# Shaping a minibinder against quinol monooxygenase YgiN

The surface this binder covers on quinol monooxygenase YgiN, from Celerinatantimonas, is mostly helical, with a short loop and an edge of strand. The 89-residue binder meets it with a beta sheet. All structures and binding effects here come from computation and should not be taken for experimental findings.

Target: MLLAPNDTIRVIALAHAKEGQRDALKQAFIQIIDKVRQEDGCLGYQFHVDQSDPNQFLMDEIWRDQAALDKHGQTDYFLNLVKTIEPLLAEPLLVRVFSPIY

Starting binder: GVYFPFELRAPEEEVRRAAEALARAVRAAYGPDVEVIRVSLGRLDLTAWRAPLPDGRTRLSIQLVRNRSPDPSGPDEYLLRIALSREDD

Backbone model:
Amino acid sequence: MLLAPNDTIRVIALAHAKEGQRDALKQAFIQIIDKVRQEDGCLGYQFHVDQSDPNQFLMDEIWRDQAALDKHGQTDYFLNLVKTIEPLLAEPLLVRVFSPIY
Amino acid sequence: GVYFPFELRAPEEEVRRAAEALARAVRAAYGPDVEVIRVSLGRLDLTAWRAPLPDGRTRLSIQLVRNRSPDPSGPDEYLLRIALSREDD
């Protein structure tokens, strides 16, 4: 079962900092990483910076199922993150959500 | 932790009407301290109206949640939730 298409959800979130705001943006994400990784339905949560653009970050996320992602989106610390980063972003946070097909 | 004293799963119009009524009540009670946060995560759309409670440790959140059907012609699901959260320091 785990080797075939399943209910897991992959999320890619791209956060592009305004000039001068990259450290604030980076720290806002880092502050919640441990809490997110401890969520029952979190299977992976890893924060990346673009090798060519130090203001561009990526969060790579894996959730057990849609219910796990839904629960994550309703946590107080995630909602706090969304509010905190809004003025730091050069453009709206880009979030894409994928289901495995192979 | 987080505590959910109220949830309502119902058709869209009923949930939206209840959410708007609760949001108005929260704004009346907490005015400029009310935050509105909107989140989209794939098929999940969430709007939260949040206010800090007077104890300085608890946040009240009214959450309107829409889960779009994976079937384009299928019905979306709607949830109204009240959440109370406290930091355990």
């Amino acid at each position: 079962m785990l080797l075939a298409p399943n209910d897991t959800i992959r999320v890619i979130a791209l956060a592009h900092a305004k000039e001068g705001q990259r450290d604030a943006l980076k720290q806002a994400f880092i502050q919640i990483i441990d809490k997110v990784r401890q969520e029952d339905g979190c299977l992976g949560y890893q924060f990346h910076v673009d090798q060519s653009d130090p203001n561009q970050f990526l969060m790579d996320e894996i959730w057990r199922d849609q219910a796990a992602l839904d629960k994550h989106g309703q946590t107080d610390y995630f909602l706090n993150l969304v509010k905190t980063i809004e003025p730091l972003l050069a453009e709206p946070l880009l979030v894409r959500v994928f289901s495995p097909i192979y | 932790g987080v505590y959910f004293p109220f949830e309502l799963r119902a058709p869209e119009e009923e949930v939206r009407r209840a959410a708007e009524a609760l949001a108005r009540a929260v704004r009346a009670a907490y005015g400029p301290d009310v935050e509105v946060i909107r989140v989209s995560l794939g098929r999940l759309d969430l709007t939260a109206w949040r206010a800090p409670l007077p104890d300085g440790r608890t946040r009240l959140s009214i959450q309107l949640v829409r889960n779009r059907s994976p079937d384009p012609s299928g019905p979306d699901e709607y949830l109204l939730r009240i959440a109370l959260s406290r930091e355990d320091d």

Each step alters the parent sequence, meaning the best design so far.

## Leu44Tyr + Leu46Phe + Arg81His

Binder Leu44 rests against target Asp70, while Leu46 and Arg81 meet target Gln74, the arginine through a hydrogen bond. Do these substitutions give the target a stronger partner?

Prediction: No, a weaker one. The variant has no reliable placement on the target. Crowding by the rings or loss of the hydrogen bond could be responsible.

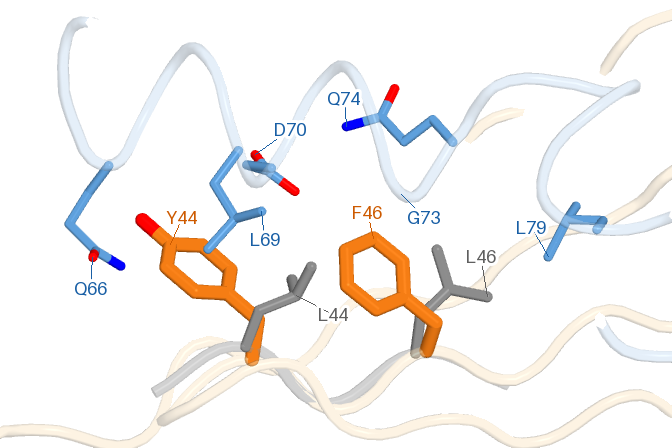
Leu46Phe and Leu44Tyr near target Leu69, Asp70, Gln74 and Leu79, with old side chains gray, new ones orange and target residues blue. Only one of the repeated predictions is pictured each time, with dashes for its possible hydrogen bonds; the text counts only contacts that most of the models share.

## Leu41Ile

Binder Leu41, on the second strand, lies against target Leu69. Is isoleucine good or bad for binding?

Prediction: Neither. Ile41 keeps Leu69 and adds target Phe78, and binder Val39 reaches target Val82, but the parent stays. This hydrophobic patch seems to accept either isomer.

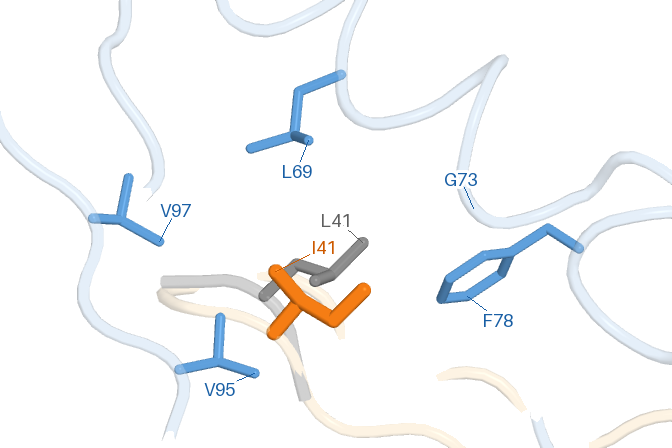
Leu41Ile with target Leu69, Phe78, Val95 and Val97.

## Leu44Phe

On the third strand, binder Leu44 touches only target Asp70. With phenylalanine there, does the binder become less sticky?

Prediction: No, stickier, and Leu44Phe is carried forward. The ring spans target Asp70, Gly73 and Gln74. Glycine has no side chain, so it probably leaves a shallow stretch of helix that a flat ring covers well.

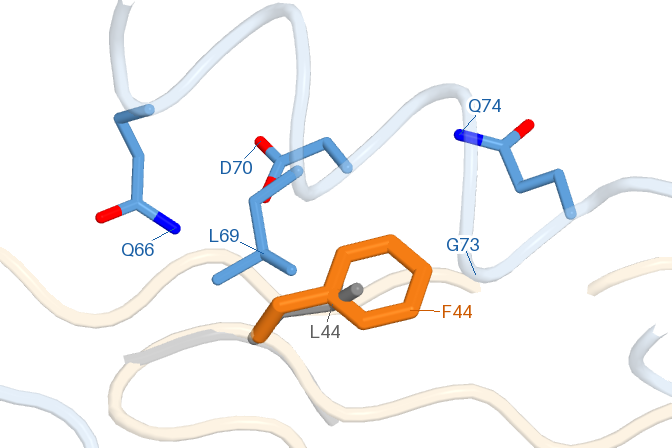
Leu44Phe with target Asp70, Gly73 and Gln74.

## Ala83Arg

Binder Ala83, on the fifth strand, makes no lasting target contact. Is the arginine variant a stronger or weaker binder?

Prediction: About on par, so the parent stays. Arg83 forms a salt bridge with target Asp76 and a hydrogen bond to the backbone of Gln74. The cost of immobilizing a long side chain and shedding its water may cancel those gains.

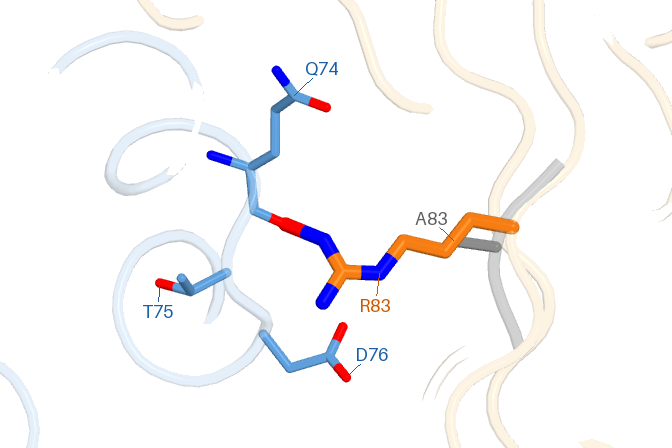
Ala83Arg with target Gln74, Thr75 and Asp76.

## Arg50Glu

Binder Arg50 pairs with target Asp76, leans on Leu79 and hydrogen-bonds to Asn80. Should glutamate here be considered a downgrade?

Prediction: Yes, a large one, with no dependable binding position. Reversing the charge likely turns attraction to Asp76 into repulsion.

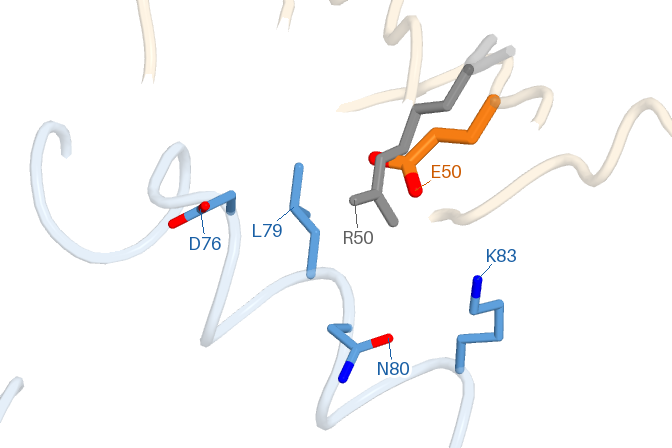
Arg50Glu with target Asp76, Leu79, Asn80 and Lys83.

## Arg38Met + Leu41Ile + Phe44Ala + Arg59Met

Binder Arg38 grazes target Val82, Leu41 meets Leu69 and Phe78, Phe44 covers the Gly73 area, and Arg59 pairs with Asp76. Does this set make a stronger partner?

Prediction: No, a weaker one. Met38 still grazes target Val82 and Ile41 adds Val95, but Ala44 and Met59 lose steady contact, and binder Leu46 leaves target Gln74. Losing the ring and a salt bridge plausibly outweighs the gain.

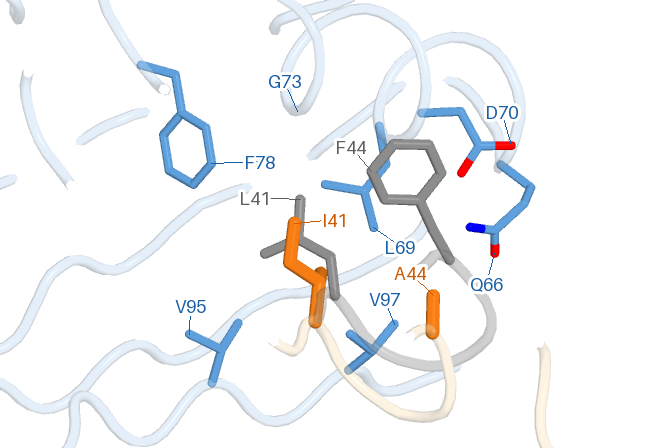
Leu41Ile and Phe44Ala with target Leu69, Asp70, Gly73, Phe78 and Val95.

## Leu8Val + Ile37Val + Gln63Phe

Binder Leu8 has no steady target contact, Ile37 sits against target Leu79 and Val82, and Gln63, on the fourth strand, only brushes Gln74 and Leu79. Is this trio good or bad for binding?

Prediction: Very good, and all three enter the parent sequence. Phe63 presses against target Gln74 and Leu79, Val37 adds Lys83, and Val8 still makes no contact. Binder Arg50 also gains a hydrogen bond to the target's Asp76 backbone. Better burial of Leu79 is a plausible cause, though no substitution is tested alone.

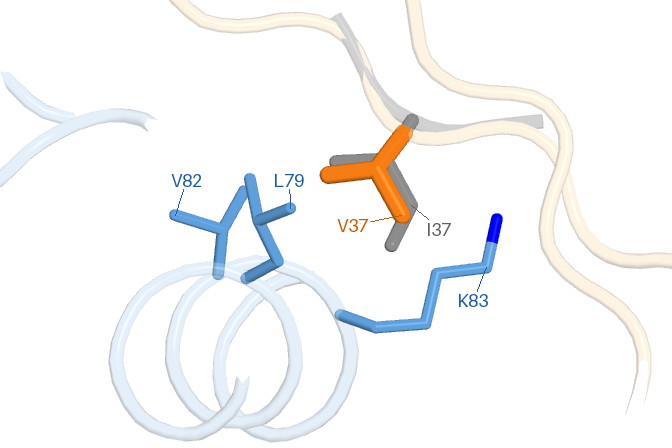
Ile37Val with target Leu79, Val82 and Lys83.

## Asp33Glu + Phe44Leu + Arg50Gln + Asn67Arg

Binder Asp33 sits in a loop without steady contact, and Asn67 skims target Asp70. Phe44 spans target Asp70, Gly73 and Gln74, while Arg50 holds Asp76, Leu79 and Asn80. Does this variant become less sticky?

Prediction: Yes, much less. Leu44 keeps only target Asp70. Gln50 retains Leu79 and bonds to target Lys83 but gives up Asp76 and Asn80, and binder Ser85 loses its bond to Asp76. Glu33 remains out of contact. New salt bridges, from binder Arg67 to target Asp70 and binder Glu35 to target Lys83, apparently cannot compensate.

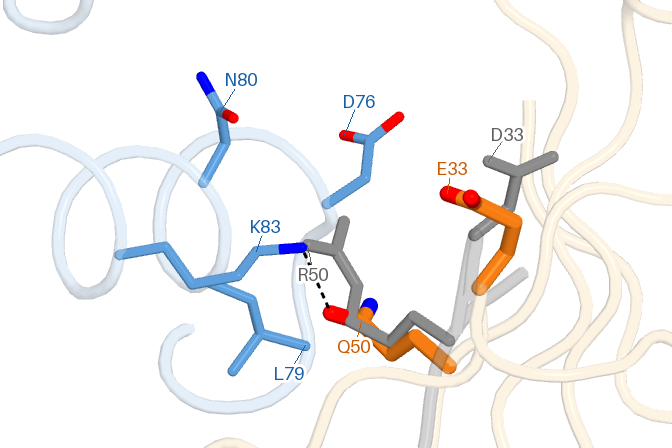
Arg50Gln and Asp33Glu, shown with target Asp76, Leu79, Asn80 and Lys83.

## Ala48Val + Ala83Arg + Ser85Arg

Binder Ala48 just reaches target Leu79, Ala83 makes no steady contact, and Ser85 hydrogen-bonds to Asp76. Is this variant stronger or weaker?

Prediction: Far weaker. Val48 rests on target Leu79, both new arginines pair with Asp76, and Arg83 bonds to the Gln74 backbone. However, binder Phe44 loses target Gly73, Leu46 loses Leu79, and Arg50 loses its backbone bond to Asp76. With Arg50 and Arg59 already there, four arginines may overcrowd one aspartate.

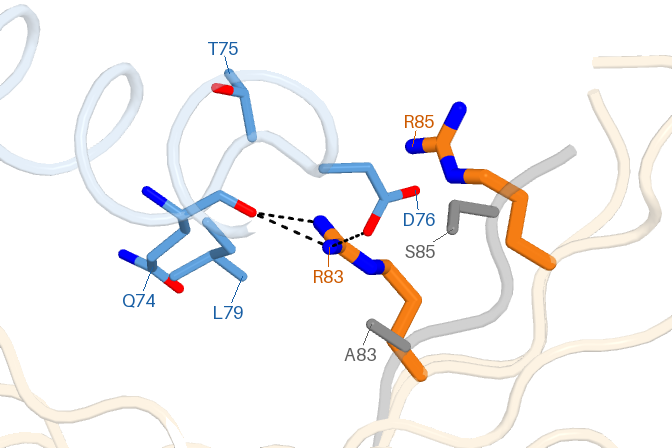
Ala83Arg and Ser85Arg with target Gln74, Thr75, Asp76 and Leu79.

## Ser40Asn

Binder Ser40, on the second strand, lightly touches target Val95. Is asparagine a downgrade?

Prediction: Yes, so the parent stays. Asn40 makes the same faint contact, and binder Leu46 slips off target Leu79. These small changes do not clearly explain the result.

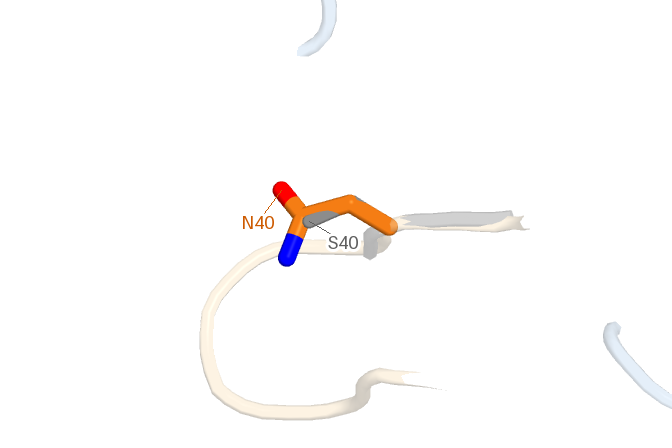
Ser40Asn, with no target residue close enough to be drawn.

## Phe44Leu

Binder Phe44 lies across target Asp70, Gly73 and Gln74. Does returning to leucine alone make a stronger partner?

Prediction: No, a weaker one. Leu44 reaches only target Asp70, and binder Leu46 loses target Leu79. This supports the idea that the ring's coverage matters.

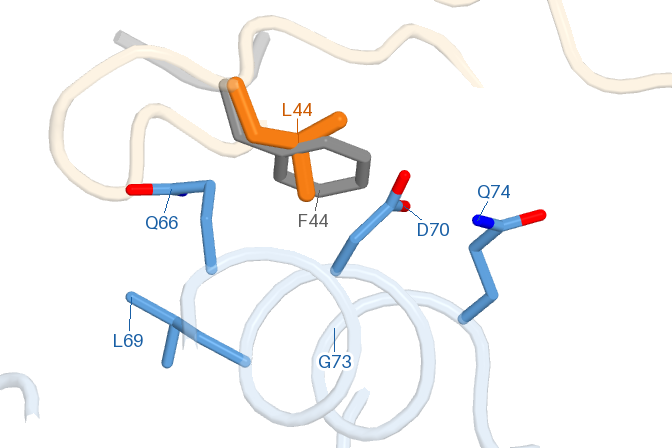
Phe44Leu with target Asp70, Gly73 and Gln74.

## Phe44Trp

The parent's Phe44 covers the target helix around Gly73 with a single ring. Is tryptophan's double ring good or bad for binding?

Prediction: Bad. Trp44 keeps those contacts and adds a hydrogen bond to target Asp70, but binder Leu46 leaves target Leu79 and Ser85 sits less snugly against Asp76. The extra bulk may shift the sheet.

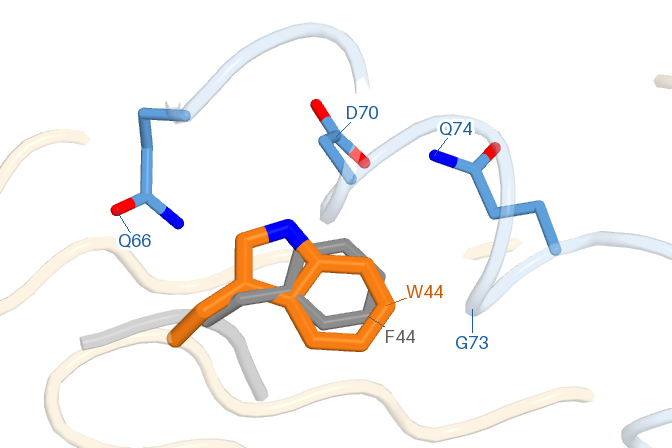
Phe44Trp with target Gln66, Asp70, Gly73 and Gln74.

## Arg50Tyr + Arg59Asn + Arg81Tyr

Binder Arg50 and Arg59 form salt bridges with target Asp76, and Arg81 hydrogen-bonds to Gln74. Does replacing them make the binder less sticky?

Prediction: Yes, far less, and no trustworthy complex emerges. The neutral replacements probably leave Asp76 without its charged partners.

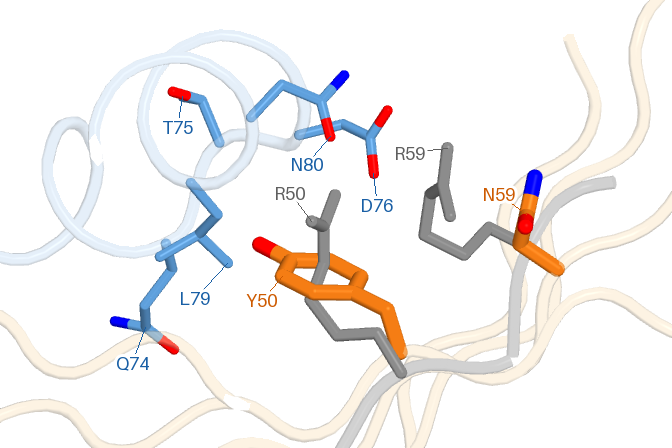
Arg50Tyr and Arg59Asn, laid onto the parent's pose, with target Gln74, Asp76, Leu79 and Asn80.

## Glu35Gln + Leu46Tyr + Arg50Ile + Val65Thr

Binder Glu35 touches target Lys83, Leu46 meets Gln74 and Leu79, Arg50 holds Asp76, Leu79 and Asn80, and Val65 grazes Gln74. Is this variant stronger or weaker?

Prediction: Much weaker, with its placement uncertain. Isoleucine cannot make the polar bonds of Arg50, which is one likely cause among four simultaneous changes.

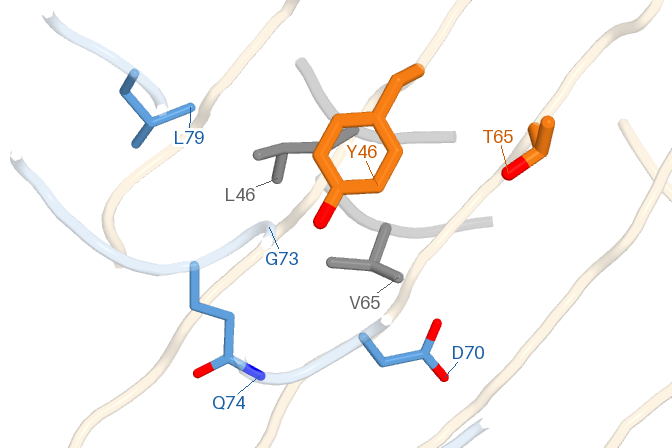
Leu46Tyr and Val65Thr with target Asp70, Gly73, Gln74 and Leu79.

## Arg38Phe + Ser40Met + Leu46Tyr + Phe63Ser

Binder Arg38 and Ser40 skim target Val82 and Val95 respectively, while Leu46 and Phe63 both lie against Gln74 and Leu79. Is this set a downgrade?

Prediction: Yes, a severe one, with no credible docked arrangement. Serine likely leaves a gap where Phe63 sat, and tyrosine may be too bulky at 46, but the effects cannot be separated.

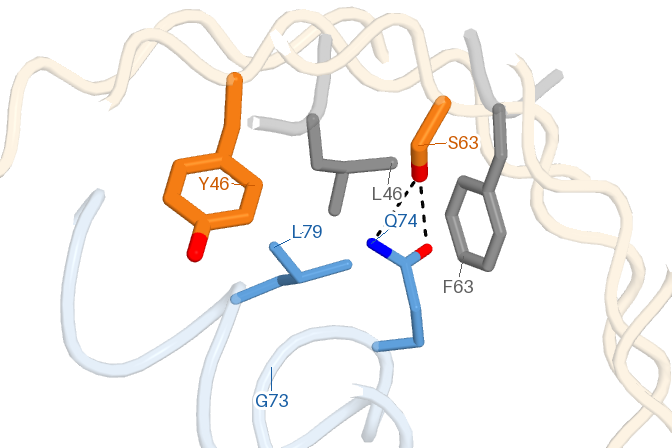
Leu46Tyr and Phe63Ser with target Gly73, Gln74 and Leu79.

## Val26Ala + Val65Ile + Asn67Arg + Ala83Arg

Binder Val26, in the helix, and Ala83 make no steady target contact. Val65 grazes target Gln74, and Asn67 grazes Asp70. Do these substitutions make a stronger partner?

Prediction: Yes, and all four are kept. Arg67 pairs with target Asp70, and Arg83 engages Asp76 and the Gln74 backbone. Ala26 and Ile65 leave their contacts unchanged. Binder Leu46 loses target Leu79, Phe63 loses Gln74, and Arg50 loses its backbone bond to Asp76. Since Ala83Arg alone is neutral in an earlier parent, the Asp70 bridge or the combination may explain the gain.

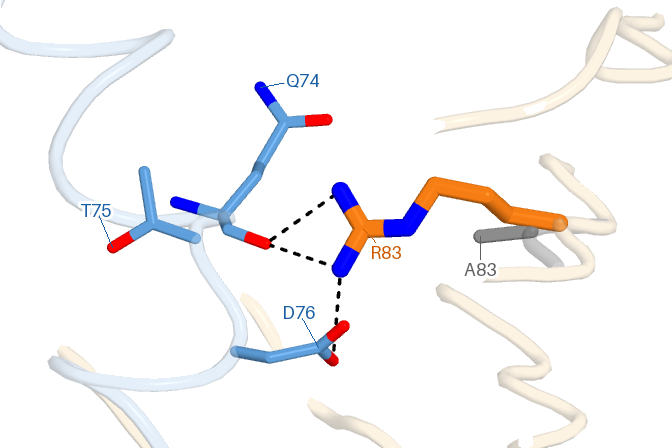
Ala83Arg with target Gln74, Thr75 and Asp76.

## What the target wants from a binder

The best design overall is this last variant, predicted to bind far better than the start and with a confidently modelled interface. It carries Leu8Val + Val26Ala + Ile37Val + Leu44Phe + Gln63Phe + Val65Ile + Asn67Arg + Ala83Arg.

Final binder: GVYFPFEVRAPEEEVRRAAEALARAARAAYGPDVEVVRVSLGRFDLTAWRAPLPDGRTRLSIFLIRRRSPDPSGPDEYLLRIRLSREDD

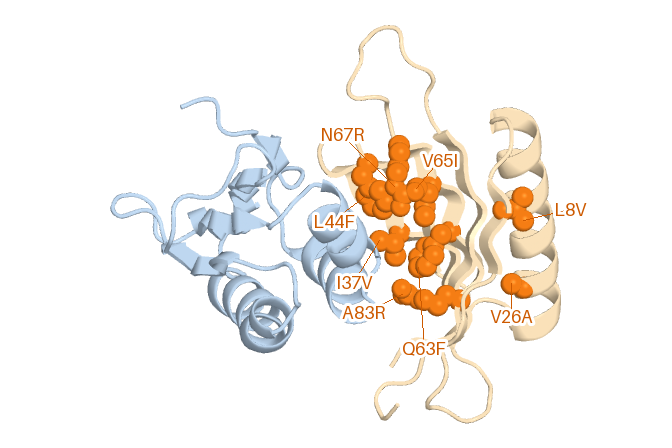
The final complex, with the target pale blue, the binder pale orange and side chains that differ from the start as orange spheres.

The predictions favor arginine at binder position 50, facing target Asp76, Leu79 and Asn80; every variant replacing it fares far worse. Around it, the best design has binder Ser85 and Arg83 on target Asp76, Arg81 on Gln74 and Arg67 on Asp70.

They also favor phenylalanine at binder position 44, over target Gly73, ahead of both leucine and tryptophan. Hydrophobic side chains at binder positions 37, 39, 41 and 63 cover target Leu69, Phe78, Leu79 and Val82, with leucine or isoleucine acceptable at 41.

On the binder, the predictions argue against a negative charge at 50 and asparagine at 40. Aromatic rings at 46 and arginine at 85 also look risky, though they are tested only in combinations. Added contacts do not by themselves improve predicted binding, especially when existing ones loosen.